Interviewer: The starting design is a nanobody against a metal-binding protein from Escherichia coli.

Target: MKTGPLNESELEWLDDILTKYNTDHAILDVAELDGLLTAVLSSPQEIEPAQWLVAVWGGADYVPRWASEKEMTRFMNLAFQHMADTAERLNEFPEQFEQLFGLREVDGSELTIVEEWCFGYMRGVALSD

Starting nanobody: QVQLVESGGGLVQAGGSLRLSCAASGRTSGIILMGWFRQAQGKEREFVATIVIAFGEPYYTNSVKGRFTISRDDATNTVYLQMNSLKPEDTAIYYCAAGGPDGFPYSRDEASYRYWGQGTQVTVSS

In silico complex, binder last:
Amino acid sequence: MKTGPLNESELEWLDDILTKYNTDHAILDVAELDGLLTAVLSSPQEIEPAQWLVAVWGGADYVPRWASEKEMTRFMNLAFQHMADTAERLNEFPEQFEQLFGLREVDGSELTIVEEWCFGYMRGVALSD
Amino acid sequence: QVQLVESGGGLVQAGGSLRLSCAASGRTSGIILMGWFRQAQGKEREFVATIVIAFGEPYYTNSVKGRFTISRDDATNTVYLQMNSLKPEDTAIYYCAAGGPDGFPYSRDEASYRYWGQGTQVTVSS
């Protein structure tokens, strides 16, 4: 299985899949996904994969009816790869984790990414309650 | 550390039905896949059916679509395989299997399943 950070095309694919199955209850984009997974990994309570996978979509009633098994499998593989990469960076390279938040463009696009990340983080925090 | 116990196998005539059960116990928190494989005499073990826990979505090998139904009881960590319209070629040892996120789930691939039951014999007579 592939390890390490997702490349640009893999991140774009995740954004596309989140858009394809978007509802008022689901995570909007990969920035929000990153925030969610960071909160799951930082939780003092262990959050089971089934719990946070359902949380991406806003609950069991809102999980996608996947167009194919291949599509569902790719989503899970990329999500778990990203989670594993995030876990490694949080534990071994704390300063590199801070660089994810320190990559600021001079335009408003960077501020929007931070807001989406925070929404995802708050969703993840709610899983601990 | 996960234990899988199958039941429900046996001898049945062609056209008949059987229901297999697989109860999971132990440290089940990381399981994301539960499913069934089978191995006929002299053949390699093959995928039959699986269910992805988070999404509740079942997947089947082509030869059993429409005849077999996999389902799960969340309360008891038990997975069922309802086998209808059984054929002699369904004769095999049926294994329950469970997999976690390790190695990333390719639901039809044995490598995605870390835990295996001992198997239960299903024999379909003509």
């Amino acid at each position: 299985m592939k390890t390490g950070p997702l490349n640009e095309s893999e991140l774009e694919w995740l954004d596309d899949i989140l858009t394809k199955y978007n509802t008022d209850h689901a995570i909007l984009d990969v920035a929000e996904l990153d925030g969610l997974l960071t909160a799951v990994l930082s939780s003092p309570q262990e959050i089971e994969p089934a719990q946070w996978l359902v949380a991406v979509w806003g609950g069991a009633d809102y999980v996608p009816r996947w167009a194919s098994e291949k599509e569902m499998t790719r989503f899970m593989n990329l999500a778990f790869q990203h989670m594993a990469d995030t876990a490694e960076r949080l534990n071994e390279f704390p300063e590199q984790f801070e660089q994810l938040f320190g990559l600021r463009e001079v335009d408003g696009s960077e501020l929007t990414i931070v807001e989406e990340w925070c929404f995802g983080y708050m969703r993840g925090v709610a899983l601990s309650d | 550390q996960v234990q899988l116990v199958e039941s429900g196998g046996g001898l049945v005539q062609a056209g008949g039905s059987l229901r297999l059960s697989c109860a999971a116990s132990g440290r089940t928190s990381g399981i994301i896949l539960m499913g069934w494989f089978r191995q006929a005499q002299g053949k390699e073990r093959e995928f039959v059916a699986t269910i992805v826990i988070a999404f509740g979505e079942p997947y089947y090998t082509n030869s059993v679509k429409g005849r077999f139904t996999i389902s799960r009881d969340d309360a008891t960590n038990t997975v069922y395989l309802q086998m209808n319209s059984l054929k002699p070629e369904d004769t095999a040892i049926y294994y329950c299997a469970a997999g976690g996120p390790d190695g990333f789930p390719y639901s039809r691939d044995e490598a995605s399943y870390r835990y295996w039951g001992q198997g239960t014999q299903v024999t379909v007579s003509s």

How does it sit?

Designer: Mostly against helices. The structures and outcomes here are all computed predictions, not measurements, and numbering is sequential along each chain, with no antibody scheme. In the binder's CDR2, F55 nestles among target L53, V63, W66, M72, F75 and M76, with V52, A54 and Y59 making contacts nearby. In CDR1, S29 meets target E48, and I32 lies against P49, M76 and F80. CDR3 reaches from target M1 and F80 to E69, which hydrogen-bonds with binder S107 and forms a salt bridge with R108.

Interviewer: What's the verdict on the binder mutant Y59D+S107T+R108L?

Designer: Neutral: predicted binding is about unchanged. D59 puts a negative charge near target E69, T107 loses the hydrogen bond, and L108 swaps the salt bridge for packing on E69 and T73. New contacts elsewhere, including a hydrogen bond from the binder's Y106 backbone to target N77, may compensate. The starting design remains the reference, our best so far.

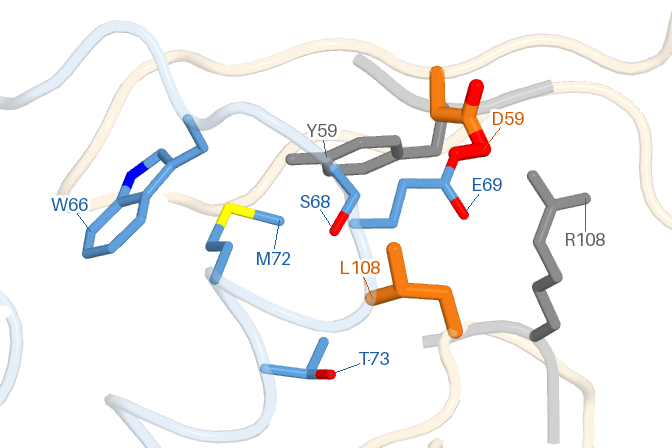
Y59D and R108L near target E69, M72 and T73, with old side chains gray, new ones orange and target residues blue. Each close-up shows one of several predicted models, with close polar atoms joined by dashes; the text counts only contacts that most of the models share.

Interviewer: Is S107A alone a neutral change for binding?

Designer: Yes, it's predicted to be neutral. Alanine can't keep serine's hydrogen bond to target E69 and only grazes E69 and T73. The bond seems dispensable, though a new one from the binder's F104 backbone to target N77 may offset its loss.

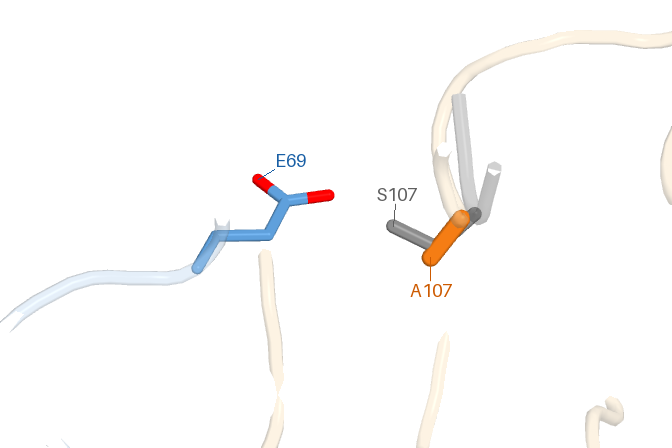
S107A beside target E69.

Interviewer: Does I32W+G103L+F104N give better affinity than the reference?

Designer: No, predicted affinity is far poorer, and the mutant can't be placed reliably on the target. It enlarges I32, which lay against target P49, M76 and F80, adds a side chain at a glycine with no lasting contact, and makes position 104 polar. I can't apportion the blame.

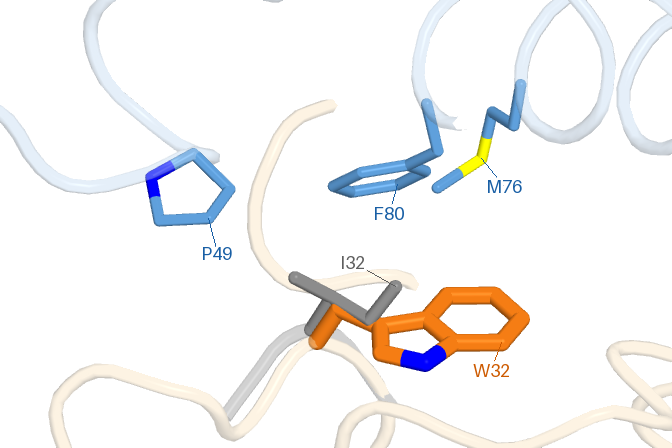
I32W with target P49, M76 and F80.

Interviewer: What's the verdict on F104L?

Designer: Neutral, with much the same predicted binding. Phenylalanine rests on target M1 and N77, while leucine hardly reaches them. The ring apparently contributes little in this setting.

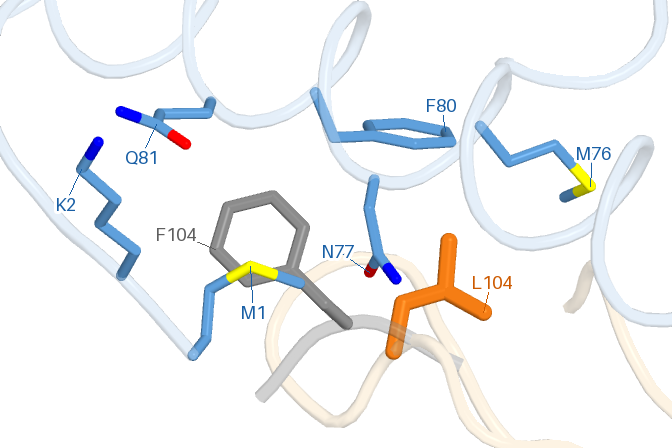
F104L near target M1, N77 and F80.

Interviewer: Is Y59I neutral?

Designer: No, it's predicted to be beneficial. Isoleucine touches the same target residues as tyrosine, E69 and M72. Binder E57 also gains contact with M72, while P105 leaves M76. A compact hydrophobic side chain may sit well by the methionine, but the contacts don't clearly explain the gain. This mutant becomes the reference.

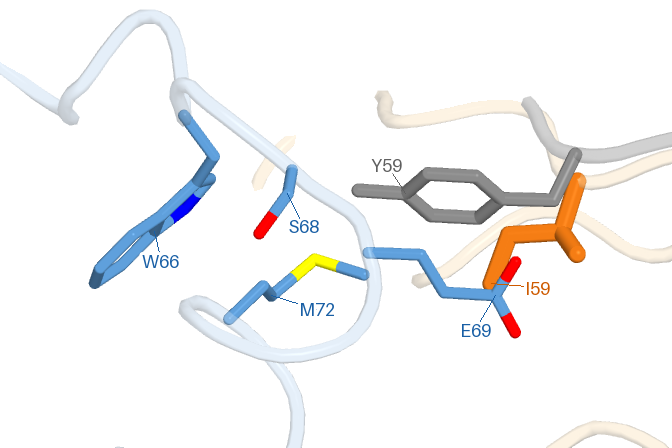
Y59I beside target E69 and M72.

Interviewer: Does F104T improve on that reference's affinity?

Designer: No, predicted affinity is about equal. In this reference F104 leans on target F80. Threonine instead hydrogen-bonds to the backbone of M1 and touches M1 and N77, so a polar contact seems able to stand in for the aromatic one. We keep F104.

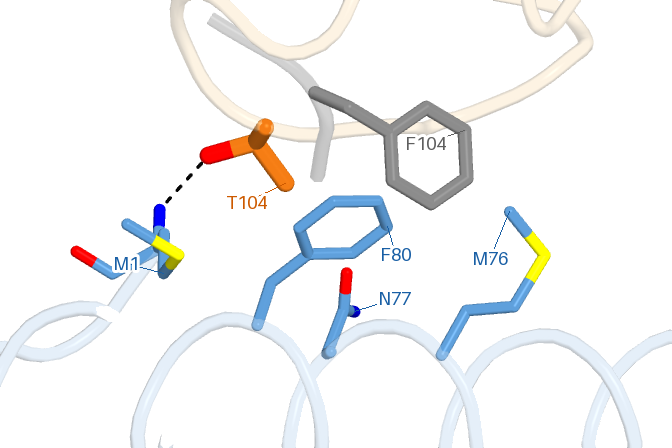
F104T among target M1, M76, N77 and F80.

Interviewer: What's the verdict on S29D?

Designer: Strongly unfavourable for predicted binding, with no dependable bound arrangement. Serine sits against target E48, and aspartate would bring a negative charge up to that glutamate. Repulsion is a plausible cause, though only an inference.

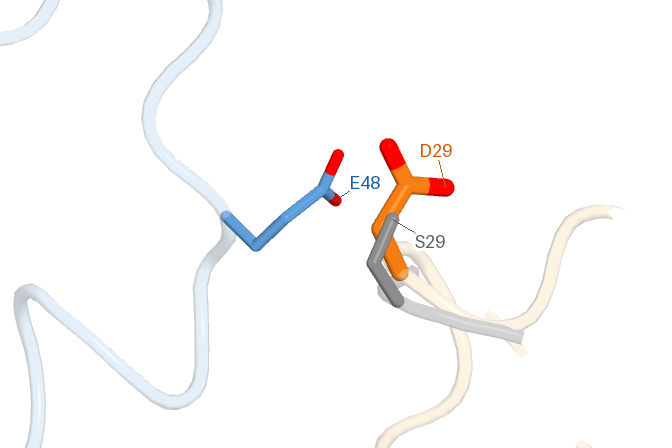
S29D near target E48, with the mutant laid onto the earlier design's pose.

Interviewer: Is F55I neutral for binding?

Designer: No, it's predicted to be highly detrimental, and the mutant's placement is uncertain. Phenylalanine fills the hydrophobic pocket lined by target L53, V63, W66, M72, F75 and M76. Isoleucine is hydrophobic too, but smaller and branched near the backbone, so it probably can't fill the space as a broad, flat ring does.

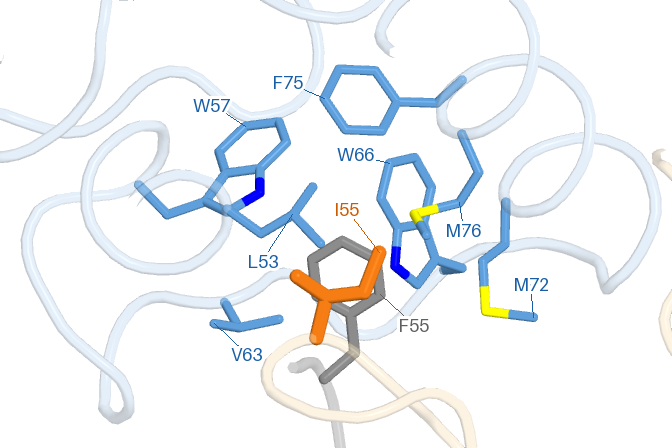
F55I amid target L53, V63, W66, M72, F75 and M76.

Interviewer: Does I59T give better affinity?

Designer: No, poorer predicted affinity. Threonine stays against target E69 but loses M72. It branches like isoleucine yet is shorter and more polar, so it probably offers the methionine too little nonpolar surface. I59 stays.

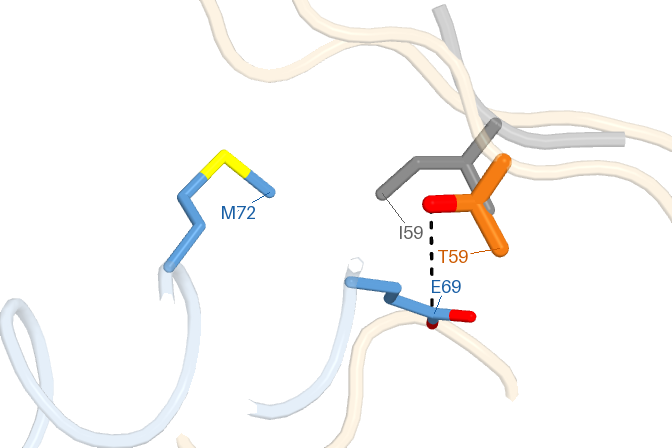
I59T beside target E69 and M72.

Interviewer: What's the verdict on S107L?

Designer: Neutral. Predicted binding hardly moves. Serine only brushes target E69 in this reference, and leucine makes fuller contact, while binder Y106 loses target T73. Together with the alanine result, that suggests a tolerant position.

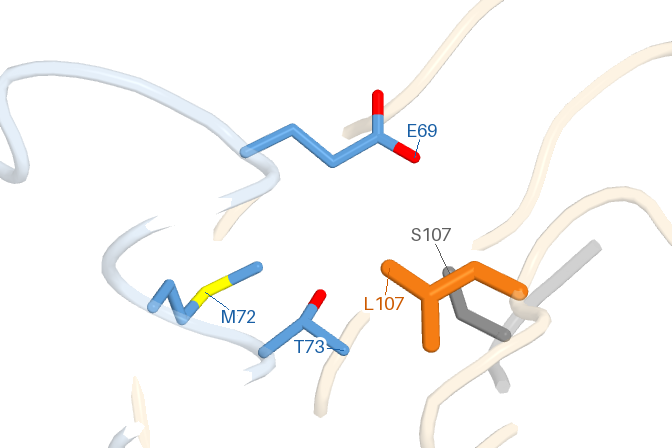
S107L near target E69, M72 and T73.

Interviewer: Is I32W neutral on its own?

Designer: No, it's very detrimental in the prediction, leaving no trustworthy pose. Isoleucine fits against target P49 and F80, where tryptophan is probably too bulky. This mutation could account for the earlier triple mutant's result, though that doesn't clear G103L or F104N.

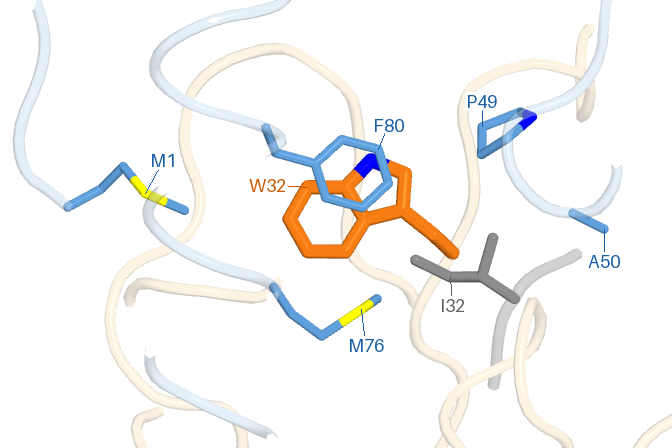
I32W near target P49, M76 and F80.

Interviewer: Does R108G give better affinity than the reference?

Designer: No, predicted affinity is poorer. The salt bridge to target E69 goes, glycine scarcely touches that residue, and binder Y106 loses target T73. Leucine was tolerated here alongside other mutations, so charge may be only part of it. Lost packing or a looser loop could also matter.

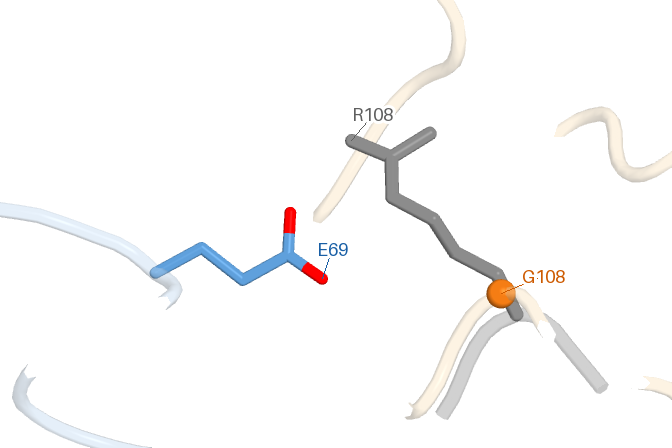
R108G beside target E69.

Interviewer: What's the verdict on F55I+F104L+Y106F?

Designer: Very unfavourable, with much weaker predicted binding. I55 keeps part of the pocket and makes a backbone hydrogen bond to target W66, but loses M72, as do binder V52 and E57. L104 touches target M76 and F80, while F106 gives up tyrosine's contact with T73. F55I is the likely main cause, given its effect alone.

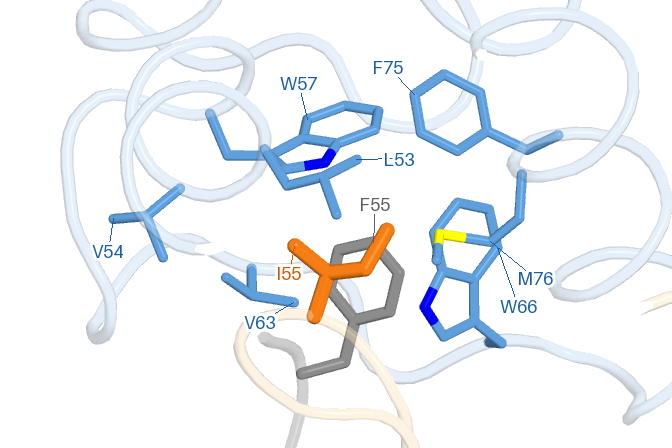
F55I among target L53, V63, W66, F75 and M76.

Interviewer: Is A54M a neutral change?

Designer: No, it's predicted to be severely detrimental, and no convincing complex emerges. Alanine's methyl group lies against target A50 and L53. Methionine probably has no room there and may push neighbouring F55 out of its pocket.

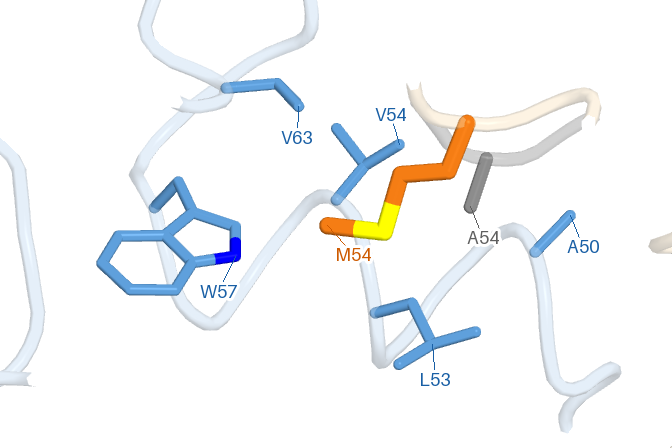
A54M near target A50, L53 and V54.

Interviewer: Does P105L give better affinity?

Designer: Yes, better predicted affinity. Proline only skims target T73 and N77, whereas L105 hydrogen-bonds to N77 through its backbone. Binder F104 gains contact with T73 and N77, and Y106 hydrogen-bonds to E69. Replacing proline frees a backbone NH and lets the loop adjust, which may matter more than leucine's side chain. The new reference carries Y59I+P105L.

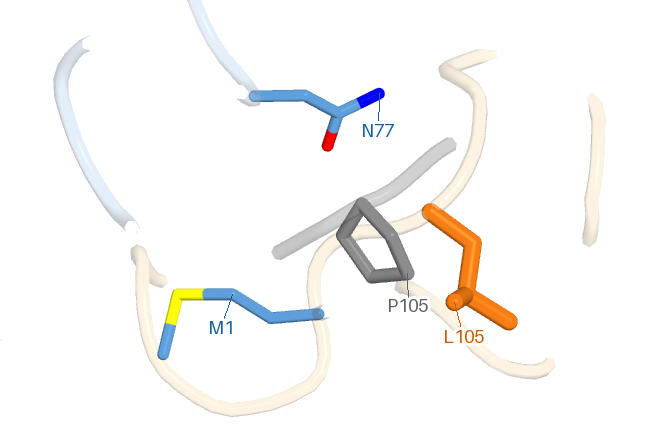
P105L near target M1 and N77.

Interviewer: What's the verdict on E57N+I59Y+F104T?

Designer: Strongly unfavourable: predicted binding is far weaker. N57 loses glutamate's contact with target M72 and just grazes W66. Y59 touches E69 and M72, where isoleucine in this reference reaches only E69. F104 had spread over target T73, M76, N77 and F80, with a backbone hydrogen bond to M1, and threonine loses that hold. Binder Y106 also leaves E69. F104T was neutral earlier, so the ring may matter more now, but these mutations aren't separated.

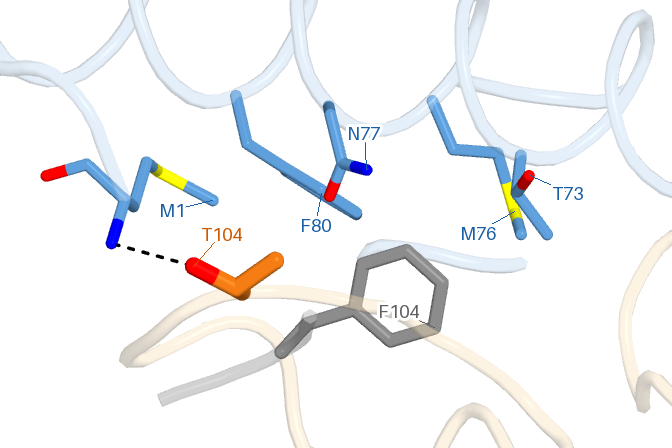
F104T among target M1, T73, M76, N77 and F80.

Interviewer: Is P58T+I59Y+G100T neutral?

Designer: No, it's predicted to be beneficial, and it becomes the reference. Y59 adds target M72 to its E69 contact, and binder E57 gains W66, while Y106 loses T73. Positions 58 and 100 make no lasting target contact before or after, so any effect is presumably through loop shape. No single mutation can take the credit, especially as isoleucine outdid tyrosine at 59 earlier.

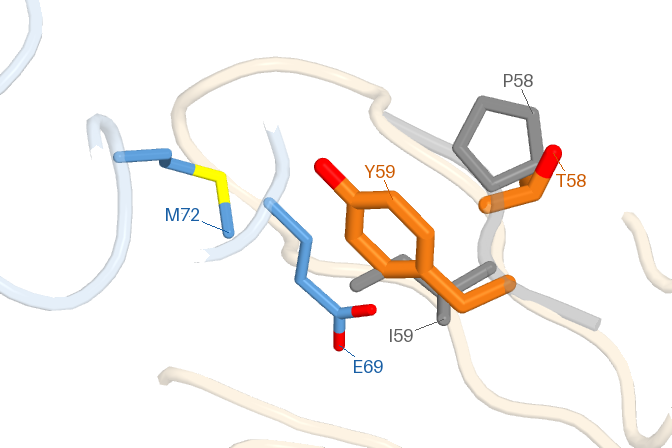
I59Y and P58T near target E69 and M72.

Interviewer: Which design is best overall?

Designer: That one, with a confidently modelled interface and far better predicted binding than the start. Position 59 is back to tyrosine, so the net change is P58T+G100T+P105L.

Its sequence: QVQLVESGGGLVQAGGSLRLSCAASGRTSGIILMGWFRQAQGKEREFVATIVIAFGETYYTNSVKGRFTISRDDATNTVYLQMNSLKPEDTAIYYCAAGTPDGFLYSRDEASYRYWGQGTQVTVSS

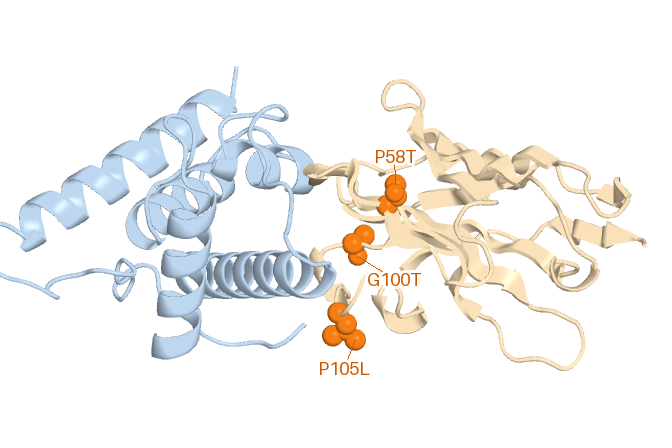
The final complex, with the target pale blue, the binder pale orange and side chains that differ from the start as orange spheres.

Interviewer: So what does this target want from a binder?

Designer: The predictions favor an aromatic anchor at binder position 55, filling the pocket around target L53, W66 and M76, with a small residue at 54 and a moderately sized hydrophobic one at 32. At 59 they favor enough nonpolar surface to reach toward target M72, either isoleucine or tyrosine depending on context.

In CDR3, they favor a non-proline residue at 105 whose backbone can bond to target N77, and a substantial side chain at 108, where arginine pairs with E69. Position 107 is permissive. So is 104 at first, but phenylalanine looks the safer choice once it lies across target T73, M76, N77 and F80.

In CDR1 of the final design, R27 forms a salt bridge with target E46, and S29 hydrogen-bonds to it while touching E48, so an uncharged polar residue suits 29. The predictions argue against an acid there, extra bulk at 32 or 54, isoleucine at 55, threonine at 59 and glycine at 108.